# Recognizing the surface of endonuclease V

On bacterial endonuclease V, an exposed strand edge runs beside a largely nonpolar patch of helices rimmed with charged side chains. A 69-residue minibinder covers this surface with an N-terminal loop and two helices. All structures and binding outcomes here come from computation rather than measurement.

Target sequence: MILAVDVHYQKEAAIVGGVLFRGWHDAKPLKELVISCSITDNYIPGQFYRRELPCIAALLQQVSESLECIVIDGFVYLGRTREPGLGKHLRDMLDQKVVVIGVAKTPFRDTPKSCEVLRGNSRNPLYVTADGMKEDRARFLIKNMHGKNRVPTLLKYVDRLCKADVSHY

Starting binder: MKKKPVEFSDKILKILYKHTIKLYKKYLKAKKEGKKKKAKYNFKEFLFFKKLYKNIKKENKKRRKKEKQ

Co-folded model of the target and the binder:
């Protein structure tokens, strides 16, 4: 199973979405997951991507399926120096048992051109990094995901899921 | 679809704690090997995750206290 995840922040909560799918070309999720995590502005300002880790971990507690790979909105490795990003921390927290692919929509400082993936007719690349899989393989998989647009269908799906949720507690 | 914010469970706190300890161990290893840049990075990450862990734990305690009132 493959899980794509995304996090959308509100003032007093983080909305965490996930879509489970079996094949890299799937157009529809097998399962949708949405949770709202209680998180405050007191969690270290300016380093928001690291705050996503407990949120993603909480979503993973709702997943009973065996995961081969997790796709995140962000980086596994940052820039040319390849400092650990969100995805590397996530994989290490999972004891390196699950492949992590990071698909970022905006570059990080000094992002290598080798991370870039062009999809459809878009001139605006996605930026792909990975751990537990060769990065050229990860780029191939992301390039060939379902959809005609810059962002794959299922990655856009999970982004919309996080933003369309009218969370009431 | 859940409509209520969930607090981070004790299991999540345990996972964060283990990760924090791993970062401290990476710092000590890098320091022993004379890799100053790597040591600085891992110590900074250790401090971040330590603070994150403590803040979540504090918020859970505060939330549970409110629920009893």
């Amino acid at each position: 199973m493959i899980l794509a995840v995304d996090v959308h922040y509100q003032k007093e909560a983080a909305i965490v979405g996930g879509v489970l799918f079996r094949g890299w070309h799937d157009a529809k999720p097998l399962k949708e997951l949405v949770i709202s995590c209680s998180i405050t502005d007191n969690y270290i300002p300016g380093q928001f991507y690291r705050r996503e880790l407990p949120c993603i971990a909480a979503l993973l507690q709702q997943v009973s399926e065996s995961l081969e790979c997790i796709v995140i909105d962000g980086f596994v490795y940052l820039g040319r120096t390849r400092e650990p990003g969100l995805g590397k921390h996530l994989r290490d927290m999972l004891d390196q048992k699950v492949v992590v692919i990071g698909v970022a929509k905006t570059p990080f400082r000094d992002t290598p051109k080798s991370c870039e993936v062009l999809r459809g007719n878009s001139r605006n690349p996605l930026y792909v990094t990975a751990d537990g899989m060769k990065e050229d393989r990860a780029r191939f998989l992301i390039k060939n995901m379902h959809g005609k647009n810059r962002v794959p269908t299922l990655l856009k799906y999970v982004d919309r899921l996080c933003k369309a949720d009218v969370s009431h507690y | 679809m859940k409509k209520k914010p969930v607090e981070f469970s004790d299991k999540i706190l345990k996972i964060l704690y283990k990760h924090t300890i791993k970062l401290y161990k990476k710092y000590l290893k890098a320091k022993k090997e004379g890799k100053k840049k790597k040591a600085k990075y891992n110590f900074k990450e250790f401090l971040f995750f330590k603070k994150l862990y403590k803040n979540i734990k504090k918020e859970n305690k505060k939330r549970r206290k409110k629920e009893k009132q």

Initially, binder V6 pairs its backbone with target S36 and S38, while binder F8, I12, L52 and I56 surround target P54. Binder E45 links target R50 and H89. Each trial edits the incumbent, the best design so far.

## Trial 1: L23A and F48L

With L23A and F48L applied, predicted binding is about maintained. Shortening these helical side chains separates binder position 23 from target H89, and position 48 from target I44, Q47 and R50. The binder adopts a different pose, which may offset the losses. The incumbent stays.

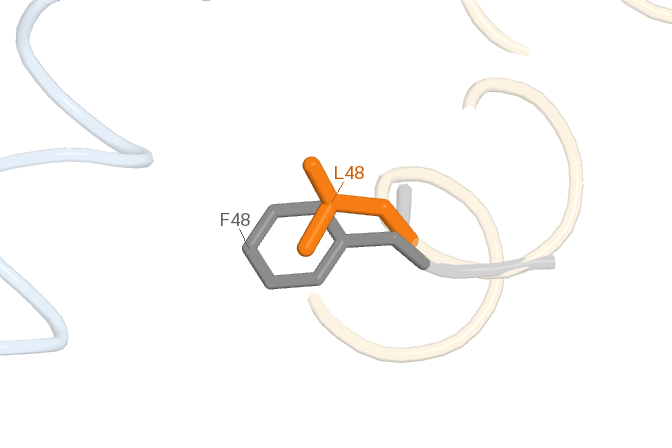
F48L, with the old binder laid onto the new pose and no target residue near enough to draw; close-ups show old side chains gray, new ones orange and target residues blue. Dashes in these pictures mark polar contacts in a single prediction; the text follows the consensus of the predictions, so the two can differ.

## Trial 2: K44V, E45F and N55G

Versus the incumbent, this helix 2 variant is predicted to be the weaker binder. Binder F45 still meets target H89, but loses glutamate's hydrogen bond to it and the salt bridge to target R50. Binder F49 also leaves R50. These losses plausibly outweigh the faint contacts surrendered at positions 44 and 55, though glycine may also loosen the helix.

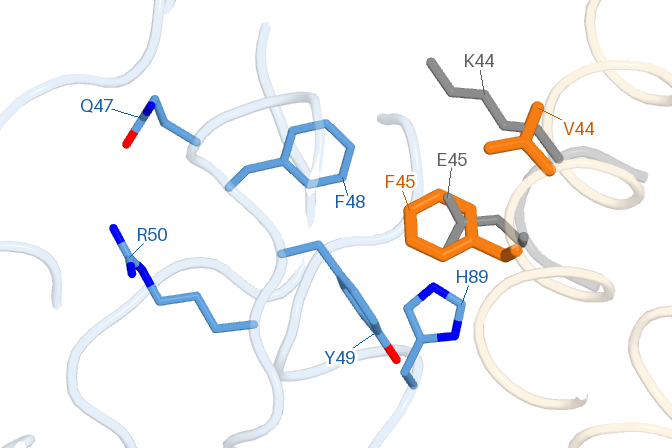
E45F and K44V beside target Q47, F48, Y49, R50 and H89.

## Trial 3: K4A, K11Y and L52Y

For this variant, we expect binding far weaker than the incumbent's. No reliable pose emerges. The binder's two lysines only graze the target, whereas its L52 rests against target P54, where a bulky tyrosine may not fit.

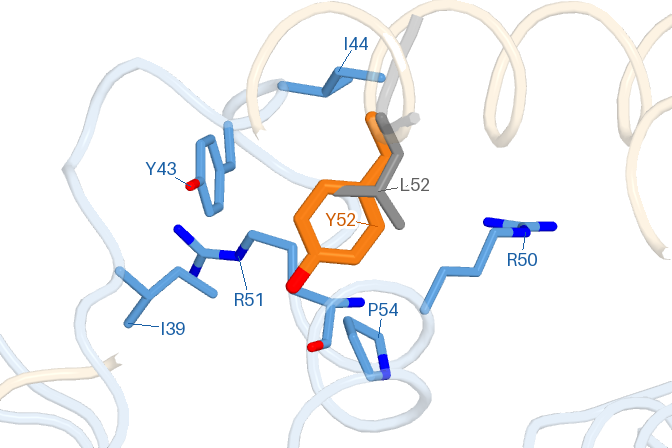
L52Y, laid onto the earlier pose, near target Y43, R50, R51 and P54.

## Trial 4: P5G and F48W

With P5G and F48W applied, modelled binding holds about level. Tryptophan keeps phenylalanine's contacts with target I44, Q47 and R50, suggesting room for a larger ring. Glycine in the binder's loop gives up proline's packing against target S38 and Y169, merely brushing the strand. Neither edit is kept.

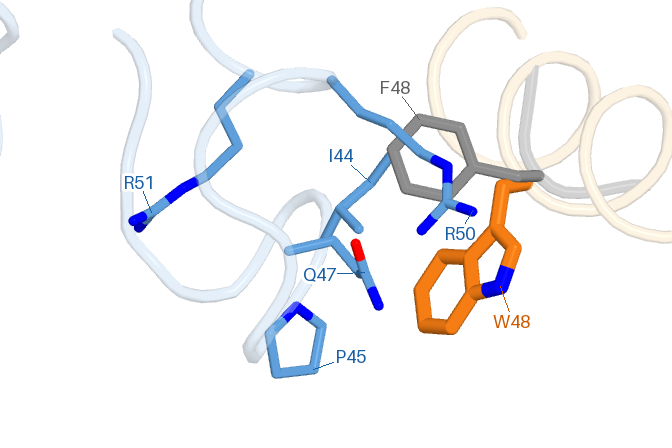
F48W beside target I44, Q47 and R50.

## Trial 5: K4A, E45M and I56V

Against the incumbent, this variant is computed to be a far weaker binder. Its placement is uncertain. Methionine cannot reproduce binder E45's salt bridge to target R50, and valine shortens a side chain that reaches target P54. Either could matter, as could K4A.

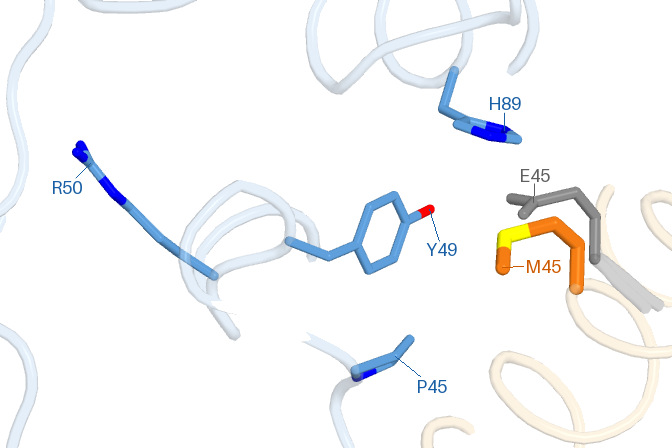
E45M beside target Y49, R50 and H89.

## Trial 6: S9Q and L52K

For S9Q with L52K, expected binding falls far below the incumbent's. There is no dependable pose to inspect. Binder S9 only skims target Q61, so the likelier cause is a charge replacing leucine against the nonpolar ring of target P54.

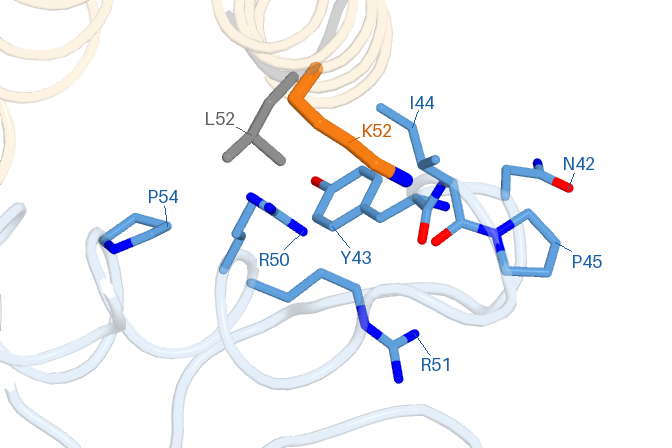
L52K, laid onto the earlier pose, near target Y43, R50, R51 and P54.

## Trial 7: F8M and Y41H

With these edits, predicted binding is roughly unchanged. The pose differs, however: binder position 8 leaves target C37, P54, C55 and A58 for L60 and V63. Binder position 41 loses target E83 and P84 and only grazes Y49. The tie therefore does not show that methionine can fill phenylalanine's site. The starting design remains the incumbent.

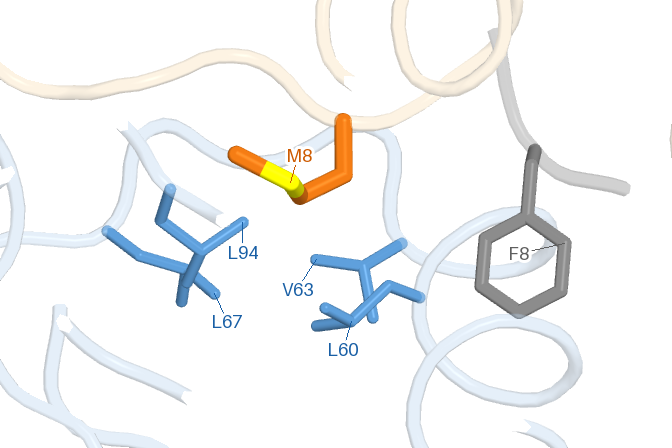
F8M, with the old binder laid onto the new pose, near target L60, V63, L67 and L94.

## Trial 8: K2S and K26F

Versus the incumbent, this variant is predicted to be the stronger binder. In the binder's loop, S2 lightly touches target D165, where lysine had no lasting partner. In helix 1, F26 trades a salt bridge with target D92 for a glancing contact, while binder K11 gains a hydrogen bond to target Q61. These contacts do not clearly explain the gain. Both edits carry forward.

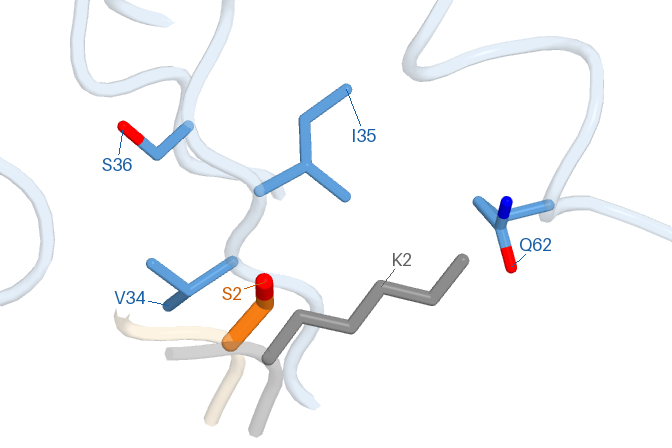
K2S beside target V34, I35, S36 and Q62.

## Trial 9: K51E and I56V

For this pair, we expect much weaker binding than the new incumbent's. No pose is trustworthy. K51E reverses a charge lying against target I44, and I56V trims a contact with target Y43 and P54. Both variants containing I56V fare badly, which casts suspicion on valine without isolating it.

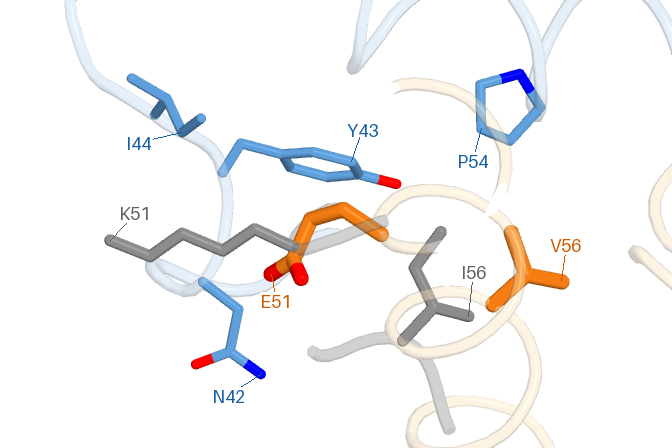
I56V and K51E near target N42, Y43, I44 and P54.

## Trial 10: K4M and R63F

With K4M and R63F applied, computed binding is greatly reduced. Binder M4 grazes target S36 as lysine does, while F63 loses arginine's light contact with target S38 and T40. Target Q61 switches its hydrogen bond from binder K11 to S9. Such small shifts leave the large drop unexplained.

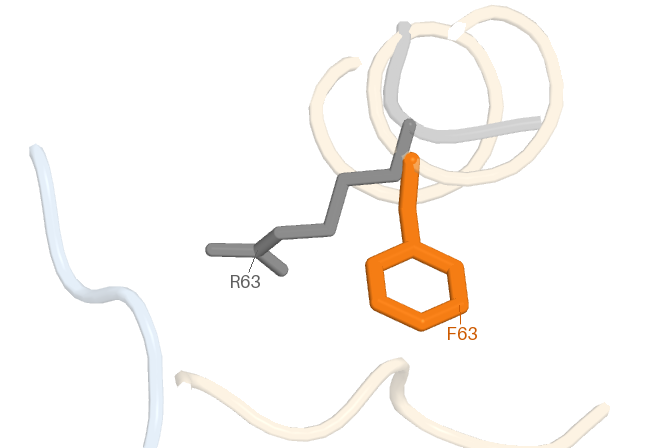
R63F, with the old binder laid onto the new pose and no target residue near enough to draw.

## Trial 11: K4R and H19R

Compared with the incumbent, this variant is modelled as a far weaker binder. It cannot be placed reliably. K4R preserves a peripheral charge, so H19R is the likelier cause: a long, charged chain replaces a ring that hydrogen-bonds to target H89 and lies against target M93.

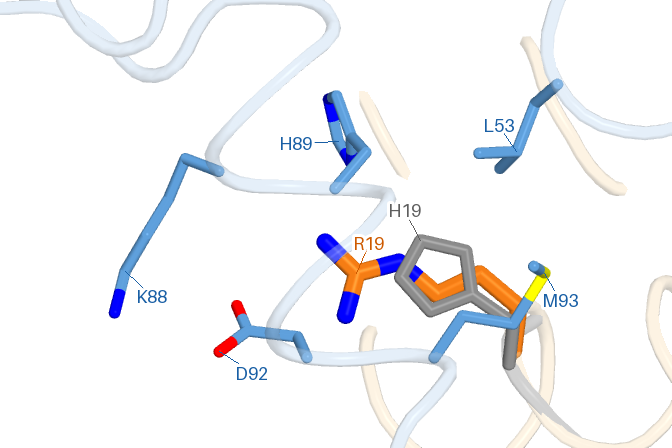
H19R, laid onto the earlier pose, near target L53, H89, D92 and M93.

## Trial 12: F8W and N55S

For this variant, expected binding is far below the incumbent's. Its pose is unresolved. Tryptophan may crowd the site that binder F8 fills among target C37, I39, P54 and C55, and serine may be too short to keep binder N55's hydrogen bond to the target Y43 backbone.

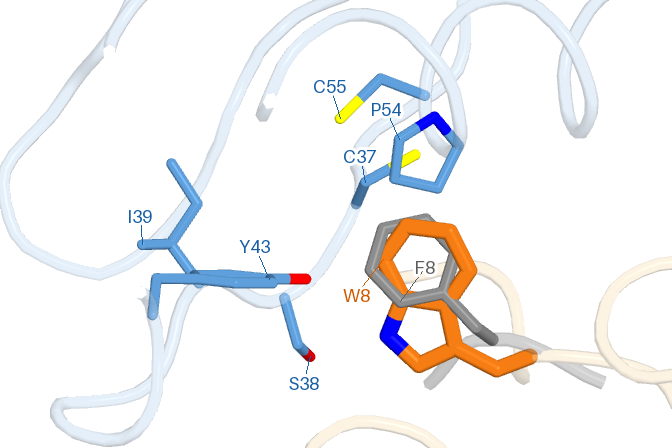
F8W among target C37, I39, P54 and C55.

## Trial 13: K22R and F48H

With K22R and F48H applied, predicted binding is greatly enhanced. Binder R22 keeps the salt bridge to target D95 and the hydrogen bond to the target D92 backbone, and adds packing against D92. Binder H48 leaves target I44 but stays against R50 and hydrogen-bonds to Q47, so a polar ring may suit this rim. Binder F8 and L52 also gain contact with target A58 and R51, respectively. Both edits carry forward, their contributions unseparated.

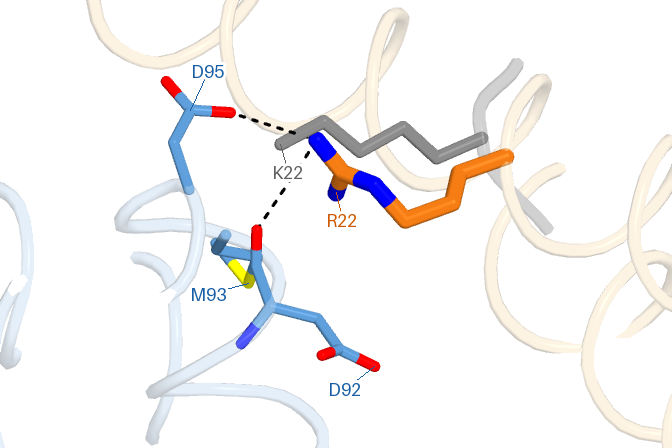
K22R beside target D92, M93 and D95.

## Trial 14: M1Q, F8M and I56R

Versus the new incumbent, this variant is predicted to bind far more weakly. No convincing pose results. Binder M1 has no lasting target contact, but F8 and I56 both adjoin target P54. Removing a ring and introducing a charge probably disrupts that nonpolar cluster.

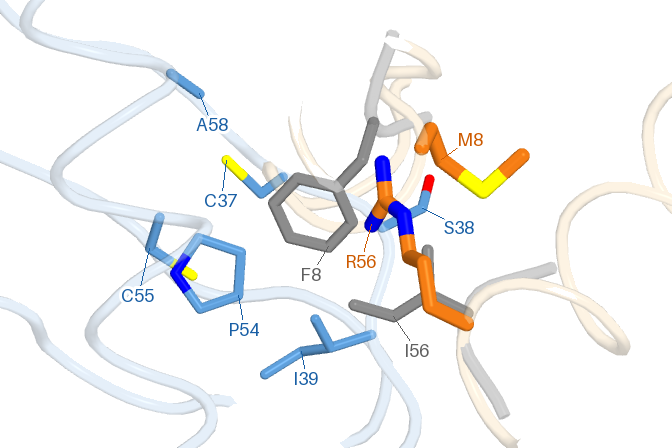
F8M and I56R, laid onto the earlier pose, near target C37, P54, C55 and A58.

## Trial 15: E7P, F8W and L52V

Here we expect binding far weaker than the incumbent's. Binder W8 stays in phenylalanine's site but loses target A58, while V52 loses target R51 and scarcely reaches R50 and P54. Binder position 7 has no steady partner before or after, yet proline may distort the loop, since neighbouring V6 loses its backbone hydrogen bond to target S38.

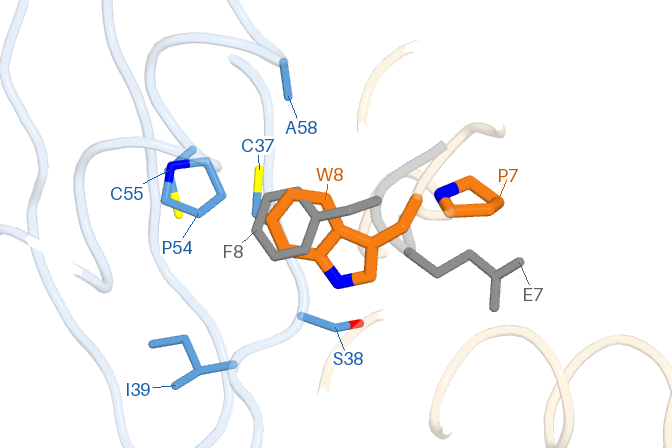
F8W and E7P near target C37, S38, P54 and A58.

## Trial 16: I12V, H19F and R22K

With these helix 1 edits, modelled binding is enhanced. Binder F19 gives up histidine's hydrogen bond to target H89 but extends its packing from H89 and M93 to L53 and D92, a plausible source of the gain. Binder V12 keeps target P54, A57 and A58 while releasing Q61. The restored K22 retains arginine's polar links, and packing against target D92 passes to binder F26. Binder K18 and L23 lose contact with target D95 and H89, respectively. All three edits are kept, none with sole credit.

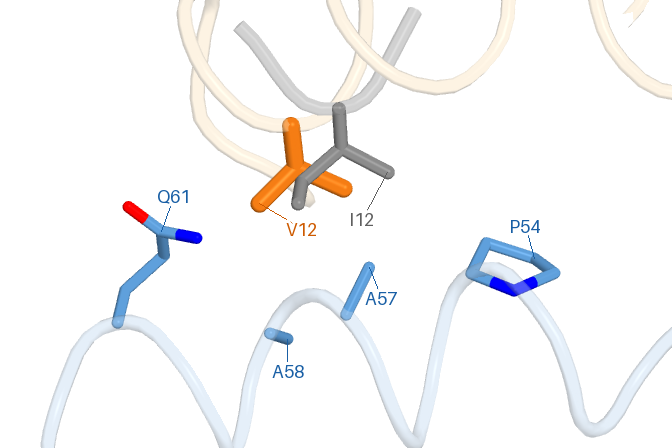
I12V beside target P54, A57, A58 and Q61.

## The design with K2S, I12V, H19F, K26F and F48H

The trial 16 variant is the best overall, with predicted binding far stronger than the starting design's and a confidently modelled interface.

Final binder: MSKKPVEFSDKVLKILYKFTIKLYKFYLKAKKEGKKKKAKYNFKEFLHFKKLYKNIKKENKKRRKKEKQ

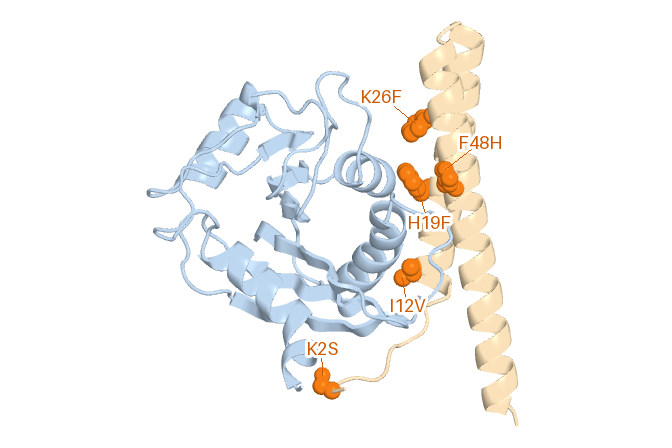
The final complex, with the target pale blue, the binder pale orange and side chains that differ from the start as orange spheres.

## What the target asks of a binder

The predictions favor a closely fitted nonpolar cluster around target P54: phenylalanine at binder position 8, valine or isoleucine at 12, leucine at 52 and isoleucine at 56. Beside it, they favor a loop that lets binder V6 pair with the target's strand edge.

Around this core, the preferred binder offers F19 to target L53, H89 and M93, E45 to target R50 and H89, and lysine or arginine at 22 to target D92 and D95. Binder position 48 accepts several rings against target R50, with histidine in the best designs, which also carry S2 and F26.

Because the edits come in groups, the cautions are inferences. The predictions disfavor charge or altered size at binder positions 52 and 56, tryptophan at 8, arginine at 19, and nonpolar replacements for the glutamate at 45.